The target is a bacterial protein annotated as dihydroorotate dehydrogenase.

Target sequence: MSKEKYCLVYITTKDKDEAKKIGFELVSNRLAAGVNIIDKLESIYWWEGKVQNGSEALLIAKTKESIVPALIEKVKSLHSYEVPCVVSLPINEGSHDFLKWIDNEVN

Starting binder sequence: GDEEKLERLVAEFKRLYNELADVEDIIEDNPDLKESVKKEKIKELKRLFKRFKKLAKKFKKLYKKTGSSRAEIFMINSRGAKEKAKRLIKILKQ

Folding the sequences together gives this model.
């Protein structure tokens, strides 16, 4: 009846070095099966009543929905931002072997 | 021993999480549930809330005893699942 729920977790970081540090900790603690890091991310956003511009890095984690609370706590403990972007995106469908890999590698 | 206890608790978490996921799927797939079905699912969600709350306490105790990062992870996950059950109850009562 129920099937395992998988997700990507979208995380922005101040730079690539932070993304690498956080990504390593997520994988090594089996909070994610793997991560992707994209260095150059341009950001435009509202902060403290003003439209801001920034340069960031993107960290995308592949994990199970049930693990996301602990993943978020780990990211928050390592992240330089007061209010980090850490959000999950459900994987509605995916290749069977890829989803099985996620299931096998995370807690 | 403690490792065997940890794995039994993790298995219980996974089973209960599957039950929670089943209820969530029913709610998401059926925007016009009958009131009798809503009452049934609220009862199930209240039971799951209580079970996850108890699991979080058990994982916390094991974490304090052993320092196991896996126990800490599932303590946090159990609290998250508990809060999800609470949110689903609120959705059904709207």
């Amino acid at each position: 009846m129920s099937k395992e729920k998988y997700c990507l977790v979208y995380i922005t970081t101040k730079d690539k070095d932070e993304a690498k540090k956080i990504g390593f900790e997520l994988v090594s603690n089996r909070l994610a099966a793997g991560v992707n890091i994209i260095d150059k991310l341009e950001s435009i956003y509202w902060w403290e009543g003003k439209v801001q511009n920034g340069s960031e890095a993107l960290l995308i984690a592949k994990t199970k929905e049930s693990i996301v609370p602990a993943l978020i706590e780990k990211v928050k403990s390592l992240h330089s931002y007061e209010v980090p972007c850490v959000v999950s995106l459900p994987i509605n469908e995916g290749s069977h072997d890829f989803l099985k890999w996620i299931d096998n590698e995370v807690n | 021993g403690d490792e065997e206890k940890l794995e039994r608790l993790v298995a219980e978490f996974k089973r209960l999480y599957n039950e929670l996921a089943d209820v969530e799927d029913i709610i998401e797939d059926n925007p016009d549930l009958k009131e009798s079905v809503k009452k049934e699912k609220i009862k199930e969600l209240k039971r799951l809330f209580k079970r996850f709350k108890k699991l979080a306490k058990k994982f916390k105790k094991l974490y304090k005893k052993t320092g196991s990062s896996r126990a800490e992870i599932f303590m946090i996950n159990s609290r998250g699942a508990k809060e999800k059950a609470k949110r689903l109850i609120k959705i059904l009562k709207q």

Every structure and outcome here reflects how a predictive model sees the interface, and none comes from an experiment.

The first design makes the binder mutations Tyr17→Met/Ile73→Met, and the result is a large predicted loss. In the starting binder, Tyr17 on helix 1 hydrogen-bonds to target Glu65 and rests against target Ser66, while Ile73 on helix 3 sits against target Leu31 and Ala70. With both replaced, the binder can no longer be placed reliably. Methionine lacks tyrosine's hydroxyl and is more flexible than isoleucine, so either mutation could be responsible.

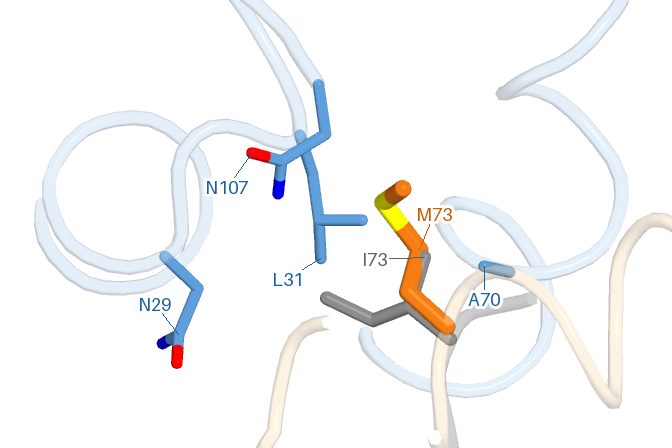
Binder Ile73→Met, with the old side chain in gray, the new one in orange, and target Asn29, Leu31, Ala70 and Asn107 in blue. Each close-up shows one of several predicted models, with close polar atoms joined by dashes; the discussion ignores those that don't recur across predictions.

With Asp22→Leu/Ile73→Trp, again made on the starting binder, the modelled interface deteriorates sharply. Binder Asp22, on helix 1, only grazes target Met1 beforehand, and the variant has no dependable position on the target. Tryptophan may be too bulky for the space beside target Leu31 and Ala70, though the loss of a charge on helix 1 could also matter.

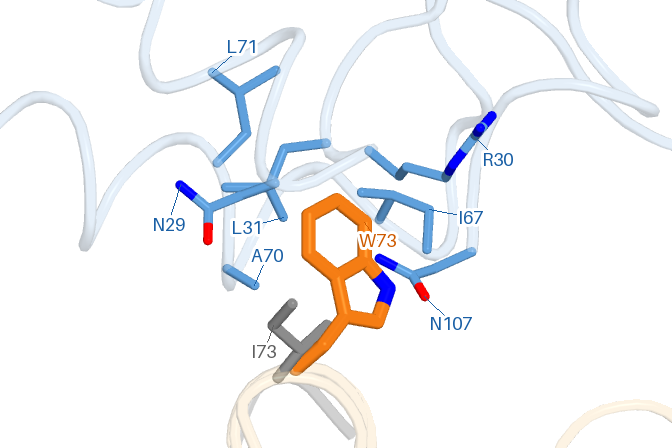
Binder Ile73→Trp, overlaid on the earlier pose, near target Leu31, Ile67, Ala70 and Leu71.

Ala21→Asp/Ile73→His gives a large predicted loss. Binder Ala21, on helix 1, lies just within reach of target Lys5, so an aspartate might seem a good partner. Histidine, however, brings a polar ring to the nonpolar side chains of target Leu31 and Ala70. The new complex is too uncertain to show what either residue does.

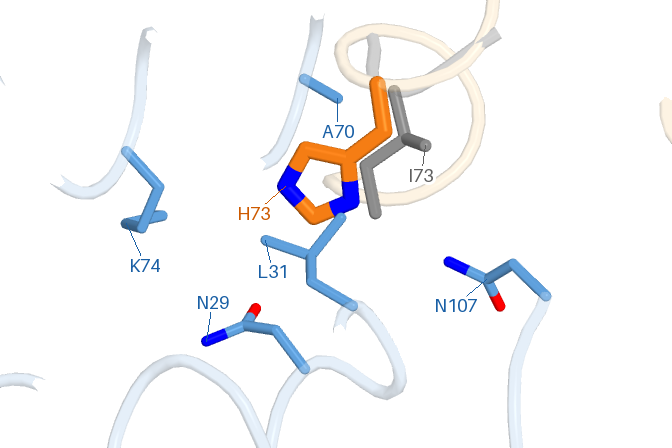
Binder Ile73→His among target Asn29, Leu31, Ala70, Lys74 and Asn107.

Next comes Tyr17→Lys/Asn77→Tyr, and the modelled interface deteriorates greatly. Binder Asn77, on helix 3, originally hydrogen-bonds to the backbone of target Ser66 and Ala70 and leans on target Ile67. A tyrosine ring may not fit so close to the target's main chain. Lysine at binder position 17 could in principle pair with target Glu65, but no trustworthy arrangement emerges.

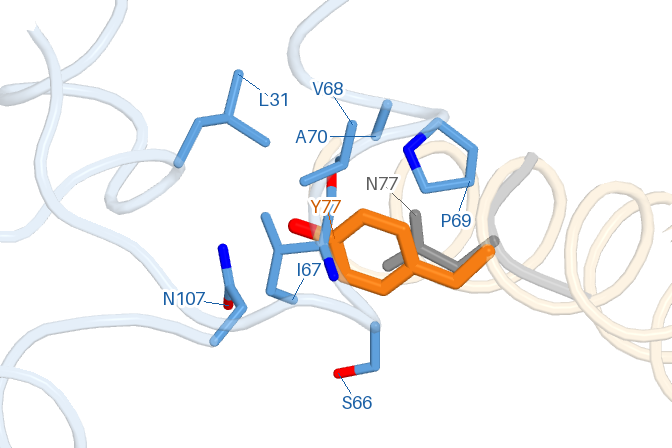
Binder Asn77→Tyr, overlaid on the earlier pose, beside target Ser66, Ile67, Pro69 and Ala70.

Ala21→Gly/Asn77→Leu brings a predicted loss. Binder Leu77 lies against target Ser66, Ile67, Pro69 and Ala70 but cannot make asparagine's hydrogen bonds, and Gly21 has no lasting contact. Elsewhere on helix 1, Asp25 gains a salt bridge to target Lys3, while Phe13 leaves target Ser66, Tyr17 loses its hydrogen bond to target Glu65, and Glu24 loses its salt bridge to target Lys5. Such scattered changes suggest that the helix has shifted.

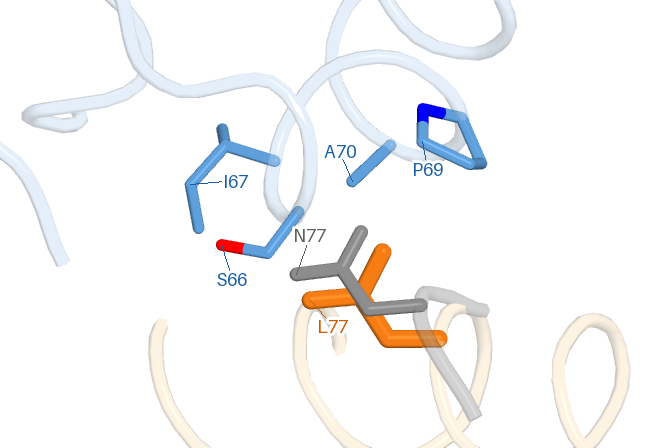
Binder Asn77→Leu with target Ser66, Ile67, Pro69 and Ala70.

For Tyr17→Arg/Ile73→Val, the predicted loss is large. The binder has no well-defined placement, so only the old contacts offer clues. Arginine complements the charge of target Glu65 but gives up the aromatic ring beside target Ser66, and valine offers target Leu31 and Ala70 one carbon fewer than isoleucine does.

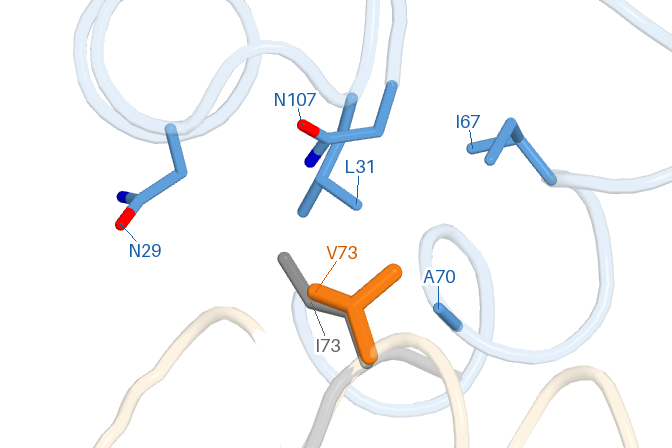
Binder Ile73→Val near target Leu31, Ile67 and Ala70.

The modelled interface also deteriorates severely with Arg70→Glu/Ile73→Val. Binder Arg70, on helix 3, hydrogen-bonds to Asn107, the last residue of the target chain. Glutamate reverses the charge and cannot donate that bond, and again the binder's position is unresolved. Both designs containing Val73 fare badly, but neither tests it alone.

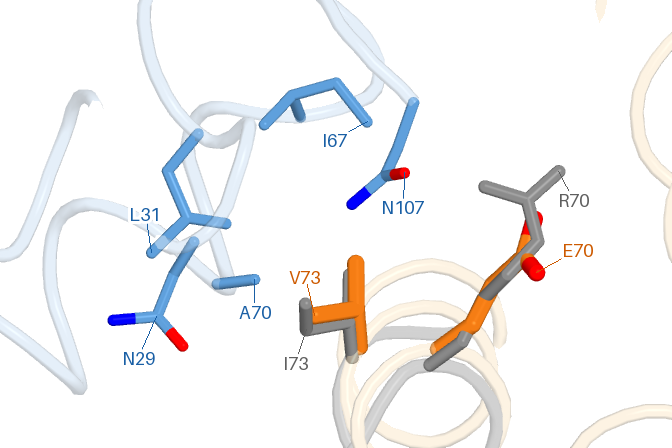
Binder Arg70→Glu/Ile73→Val with target Leu31, Ala70 and Asn107.

Ala21→Val/Ser69→Glu yields a predicted gain. Where alanine only brushes target Lys5, binder Val21 settles against it, plausibly using the hydrocarbon stretch of the lysine as a nonpolar surface. On helix 3, Ser69 has no persistent partner, whereas Glu69 just reaches target Asn29. The valine contact is the more visible change, but the credit cannot be divided. Both mutations are carried forward in the best design so far.

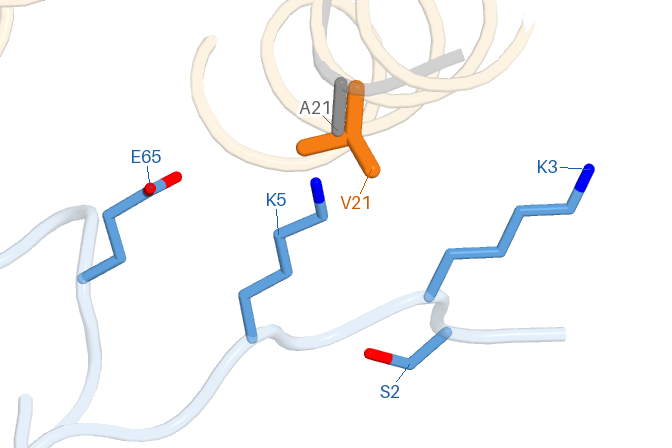
Binder Ala21→Val beside target Ser2, Lys3, Lys5 and Glu65.

Adding Asn18→Ser/Lys84→Arg leaves the modelled interface about level. On binder helix 1, Ser18 keeps asparagine's hydrogen bond to the backbone of target Lys3 and also nestles against target Ser2 and Lys3. On helix 3, Arg84 preserves the salt bridge to target Glu65 and lies more fully against it. Each replacement appears to do its predecessor's job, and neither is kept.

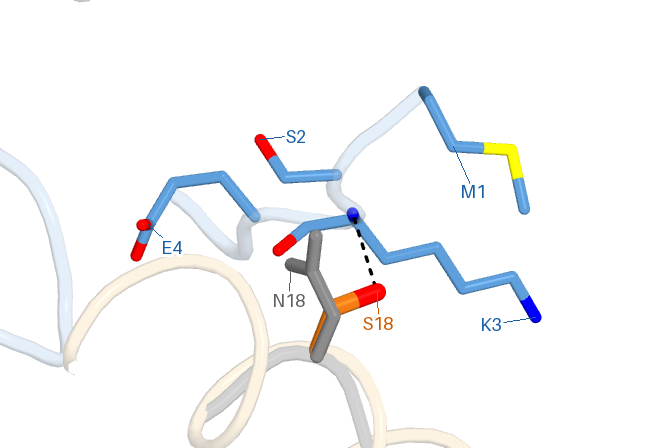
Binder Asn18→Ser with target Met1, Ser2, Lys3 and Glu4.

Phe74→Asn/Lys84→Arg produces a large predicted loss. Binder Phe74, on helix 3, rests against target Asn107, whereas the smaller, polar Asn74 holds no contact. Binder Asn77 also loses its hydrogen bond to the backbone of target Ser66. Since Arg84 still pairs with target Glu65 and is tolerated in the previous design, removal of the ring is the likelier cause.

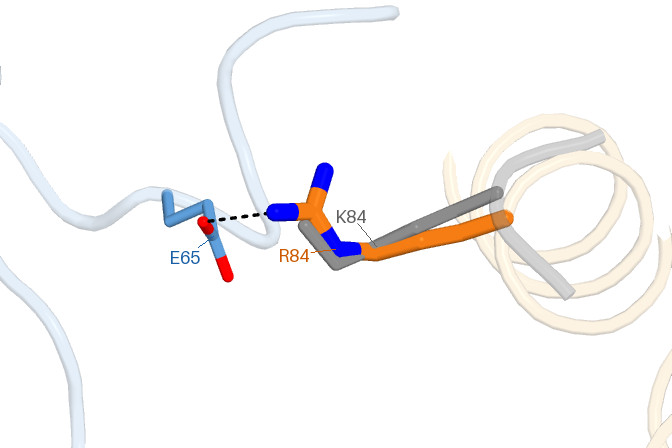
Binder Lys84→Arg and target Glu65.

With Phe13→Asp/Asp22→Ser, the modelled interface deteriorates drastically. In the best design so far, binder Phe13 lies against target Ser66 and binder Asp22 forms a salt bridge with target Lys3. The variant cannot be positioned with any certainty. Putting a charge in place of a packed ring may be costly, and serine cannot maintain the ion pair.

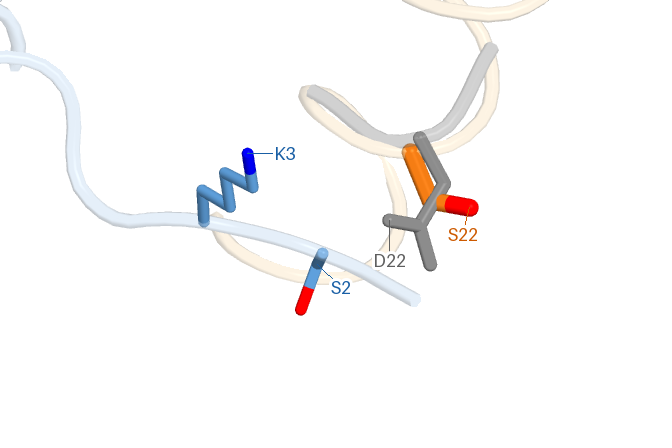
Binder Asp22→Ser near target Ser2 and Lys3.

With Asn77→Ala/Gly80→His, the modelled interface improves. Binder Ala77 gives up the hydrogen bonds to the target backbone and only skims target Ser66. One turn along helix 3, His80 rests against target Pro69, which glycine hardly reaches, and binder Phe74 gains contact with target Ile67. A smaller residue at 77 may let the helix seat better while histidine adds surface, although their effects are not separated. Both join Val21 and Glu69 in the best design so far.

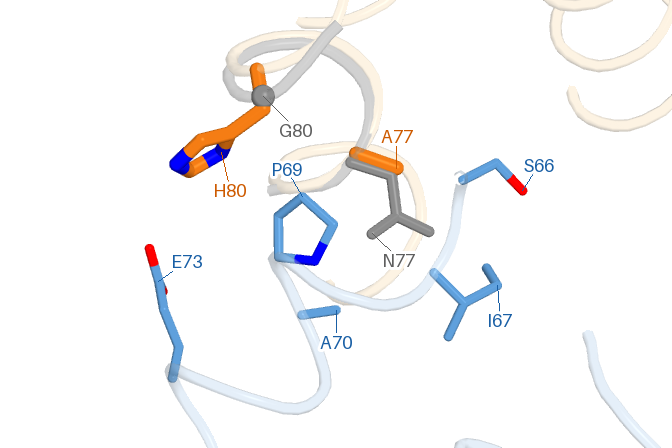
Binder Asn77→Ala/Gly80→His with target Ser66, Ile67, Pro69, Ala70 and Glu73.

A large predicted loss follows from Phe13→Ile/Phe74→Tyr. Binder Ile13 fails to hold phenylalanine's contact with target Ser66. Binder Tyr74 stays against target Ile67 and Asn107 and adds a hydrogen bond to the latter's backbone. The contacts point toward the shorter reach of isoleucine, but a cost from accommodating the new hydroxyl cannot be excluded.

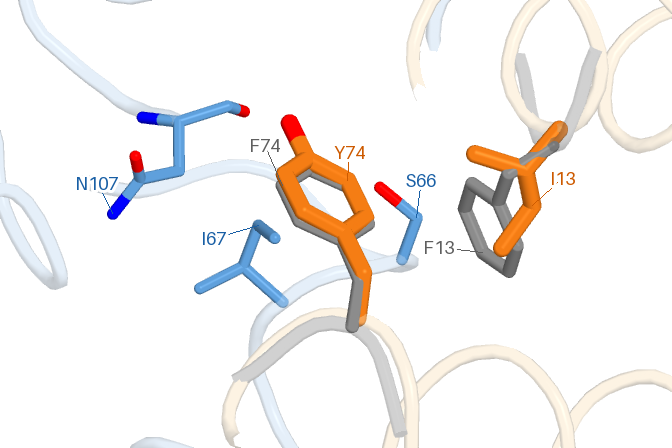
Binder Phe13→Ile/Phe74→Tyr beside target Ser66, Ile67 and Asn107.

Ile73→Phe/Phe74→Tyr results in a predicted loss. Binder Phe73 retains target Leu31 and Ala70 and extends to target Asn29. Binder Tyr74 again hydrogen-bonds to the backbone of target Asn107, but this time parts from target Ile67. The new interactions may not make up for a poorer nonpolar fit.

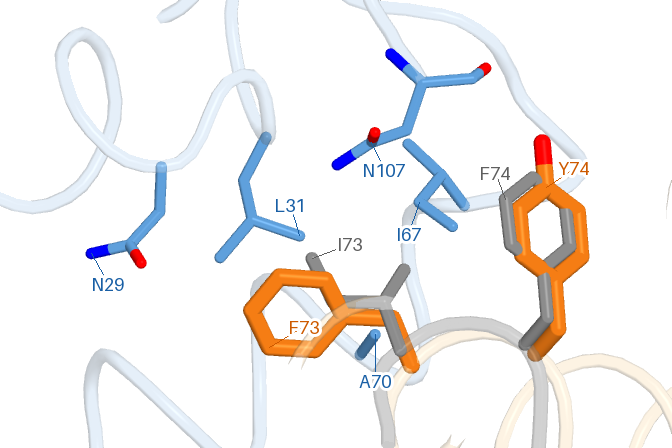
Binder Ile73→Phe/Phe74→Tyr among target Asn29, Leu31, Ile67, Ala70 and Asn107.

After Arg70→Gln/Ile89→Leu, the prediction is essentially unchanged. Binder Gln70 hydrogen-bonds to target Asn107 as arginine does, suggesting that a positive charge is not essential there. Binder position 89, on helix 3, has no regular contact with the target in either form. Neither mutation is retained.

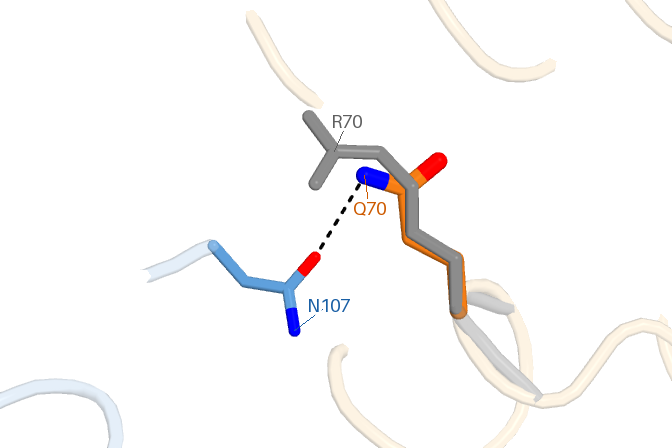
Binder Arg70→Gln and target Asn107.

Asp25→Trp/Ala77→His makes the modelled interface deteriorate steeply. Tryptophan removes the charge that pairs binder Asp25 with target Lys5, and histidine puts a ring where Ala77 lightly meets target Ser66. No reliable complex is predicted. Crowding at binder position 77 would agree with the tyrosine and leucine designs, though each of these variants carries a second mutation.

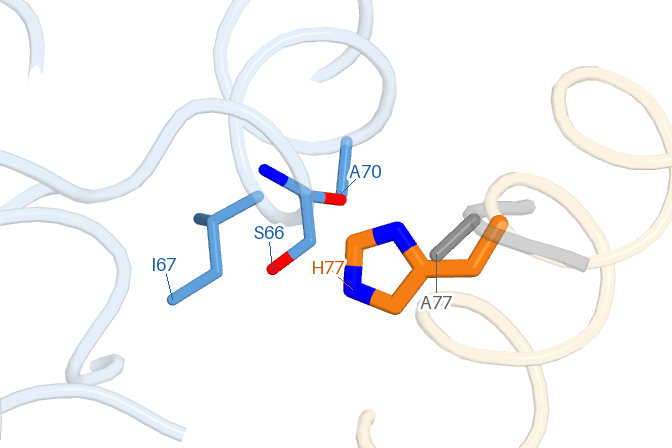
Binder Ala77→His near target Ser66, Ile67 and Ala70.

For Tyr17→Leu/Arg70→Lys, the outcome is a predicted loss. Binder Leu17 remains against target Ser66 but has no hydroxyl for target Glu65. Binder Lys70 keeps the charge yet makes only glancing contact with target Asn107, without the hydrogen bond. Binder Val21 also comes away from target Lys5. Preserving hydrophobicity or charge seems insufficient when specific hydrogen bonds disappear.

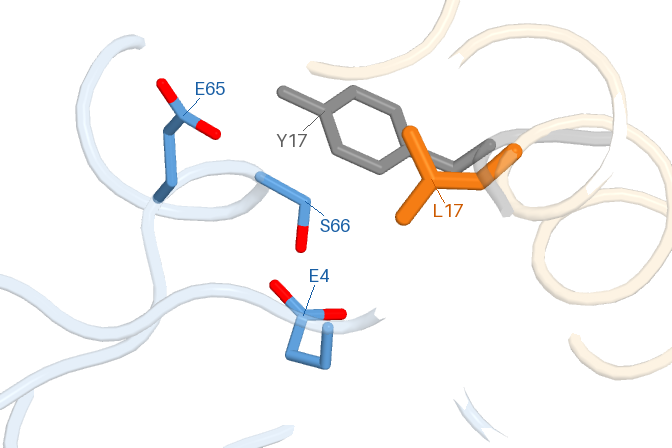
Binder Tyr17→Leu with target Glu4, Glu65 and Ser66.

Asn18→Glu/His80→Leu leads to a large predicted loss. Binder Asn18, which in the best design so far lies against target Ser2, gives way to a glutamate lying against target Lys3. Binder Leu80 meets target Pro69, as histidine does. These modest differences do not explain the size of the loss.

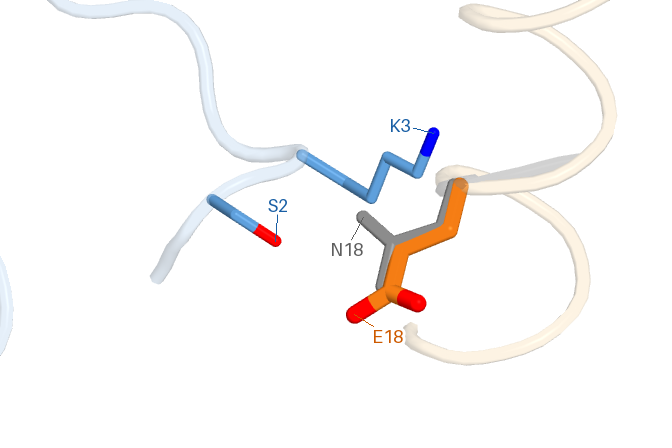
Binder Asn18→Glu beside target Ser2 and Lys3.

The modelled interface deteriorates with Ile73→Ser/Ile76→Val. Binder Ser73 only grazes target Leu31, Ala70 and Asn107, giving up isoleucine's close fit. Binder Val76, also on helix 3, keeps the contacts of Ile76 with target Pro69, Ala70 and Glu73. The missing nonpolar bulk at binder position 73 is therefore the more apparent explanation.

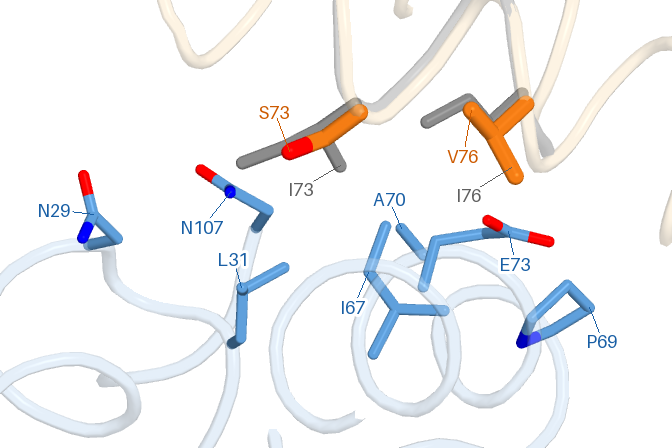
Binder Ile73→Ser/Ile76→Val with target Leu31, Pro69, Ala70, Glu73 and Asn107.

The best design overall carries Ala21→Val/Ser69→Glu/Asn77→Ala/Gly80→His. It is a large predicted gain over the starting binder, and its interface is modelled with confidence.

Final binder sequence: GDEEKLERLVAEFKRLYNELVDVEDIIEDNPDLKESVKKEKIKELKRLFKRFKKLAKKFKKLYKKTGSERAEIFMIASRHAKEKAKRLIKILKQ

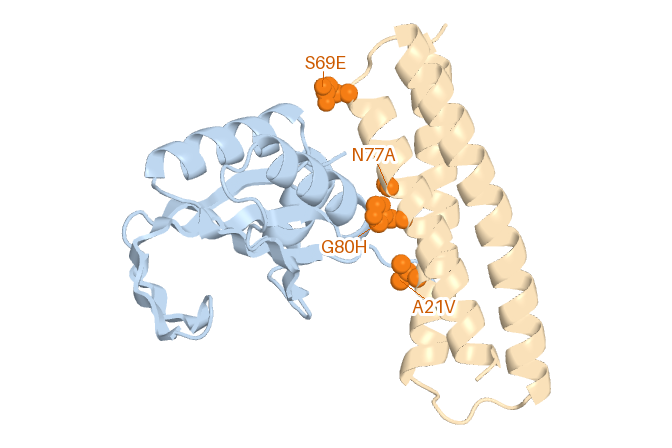
The whole final complex, with the target in pale blue, the binder in pale orange, and the side chains that differ from the start as orange spheres.

Against this target, the predictions favor a binder whose helix 3 supplies closely fitted nonpolar side chains: Ile73 for target Leu31 and Ala70, Phe74 for target Ile67 and Asn107, and Ile76 for target Pro69, Ala70 and Glu73. They also favor a small alanine at binder position 77 together with His80 against target Pro69. Polar residues flank this patch. Binder position 70 hydrogen-bonds to target Asn107 as arginine or glutamine, position 84 pairs with target Glu65 as lysine or arginine, and Glu69 forms a salt bridge with target Lys74 in the final model.

On binder helix 1, the favored residues are the aromatic Phe13 and Tyr17 against target Ser66, with the tyrosine also hydrogen-bonding to target Glu65. A small, neutral polar residue at position 18 suits the start of the target chain, while Val21 and Asp25 offer target Lys5 a nonpolar surface and an opposite charge.

Because the mutations come in pairs, the things to avoid are inferences. The predictions disfavor designs that replace binder Ile73, even conservatively, remove the rings at 13, 17 or 74, add a hydroxyl to Phe74, put a bulky residue at 77, or combine Glu18 with Leu80. They favor keeping the fitted core and adding modest packing at its edges.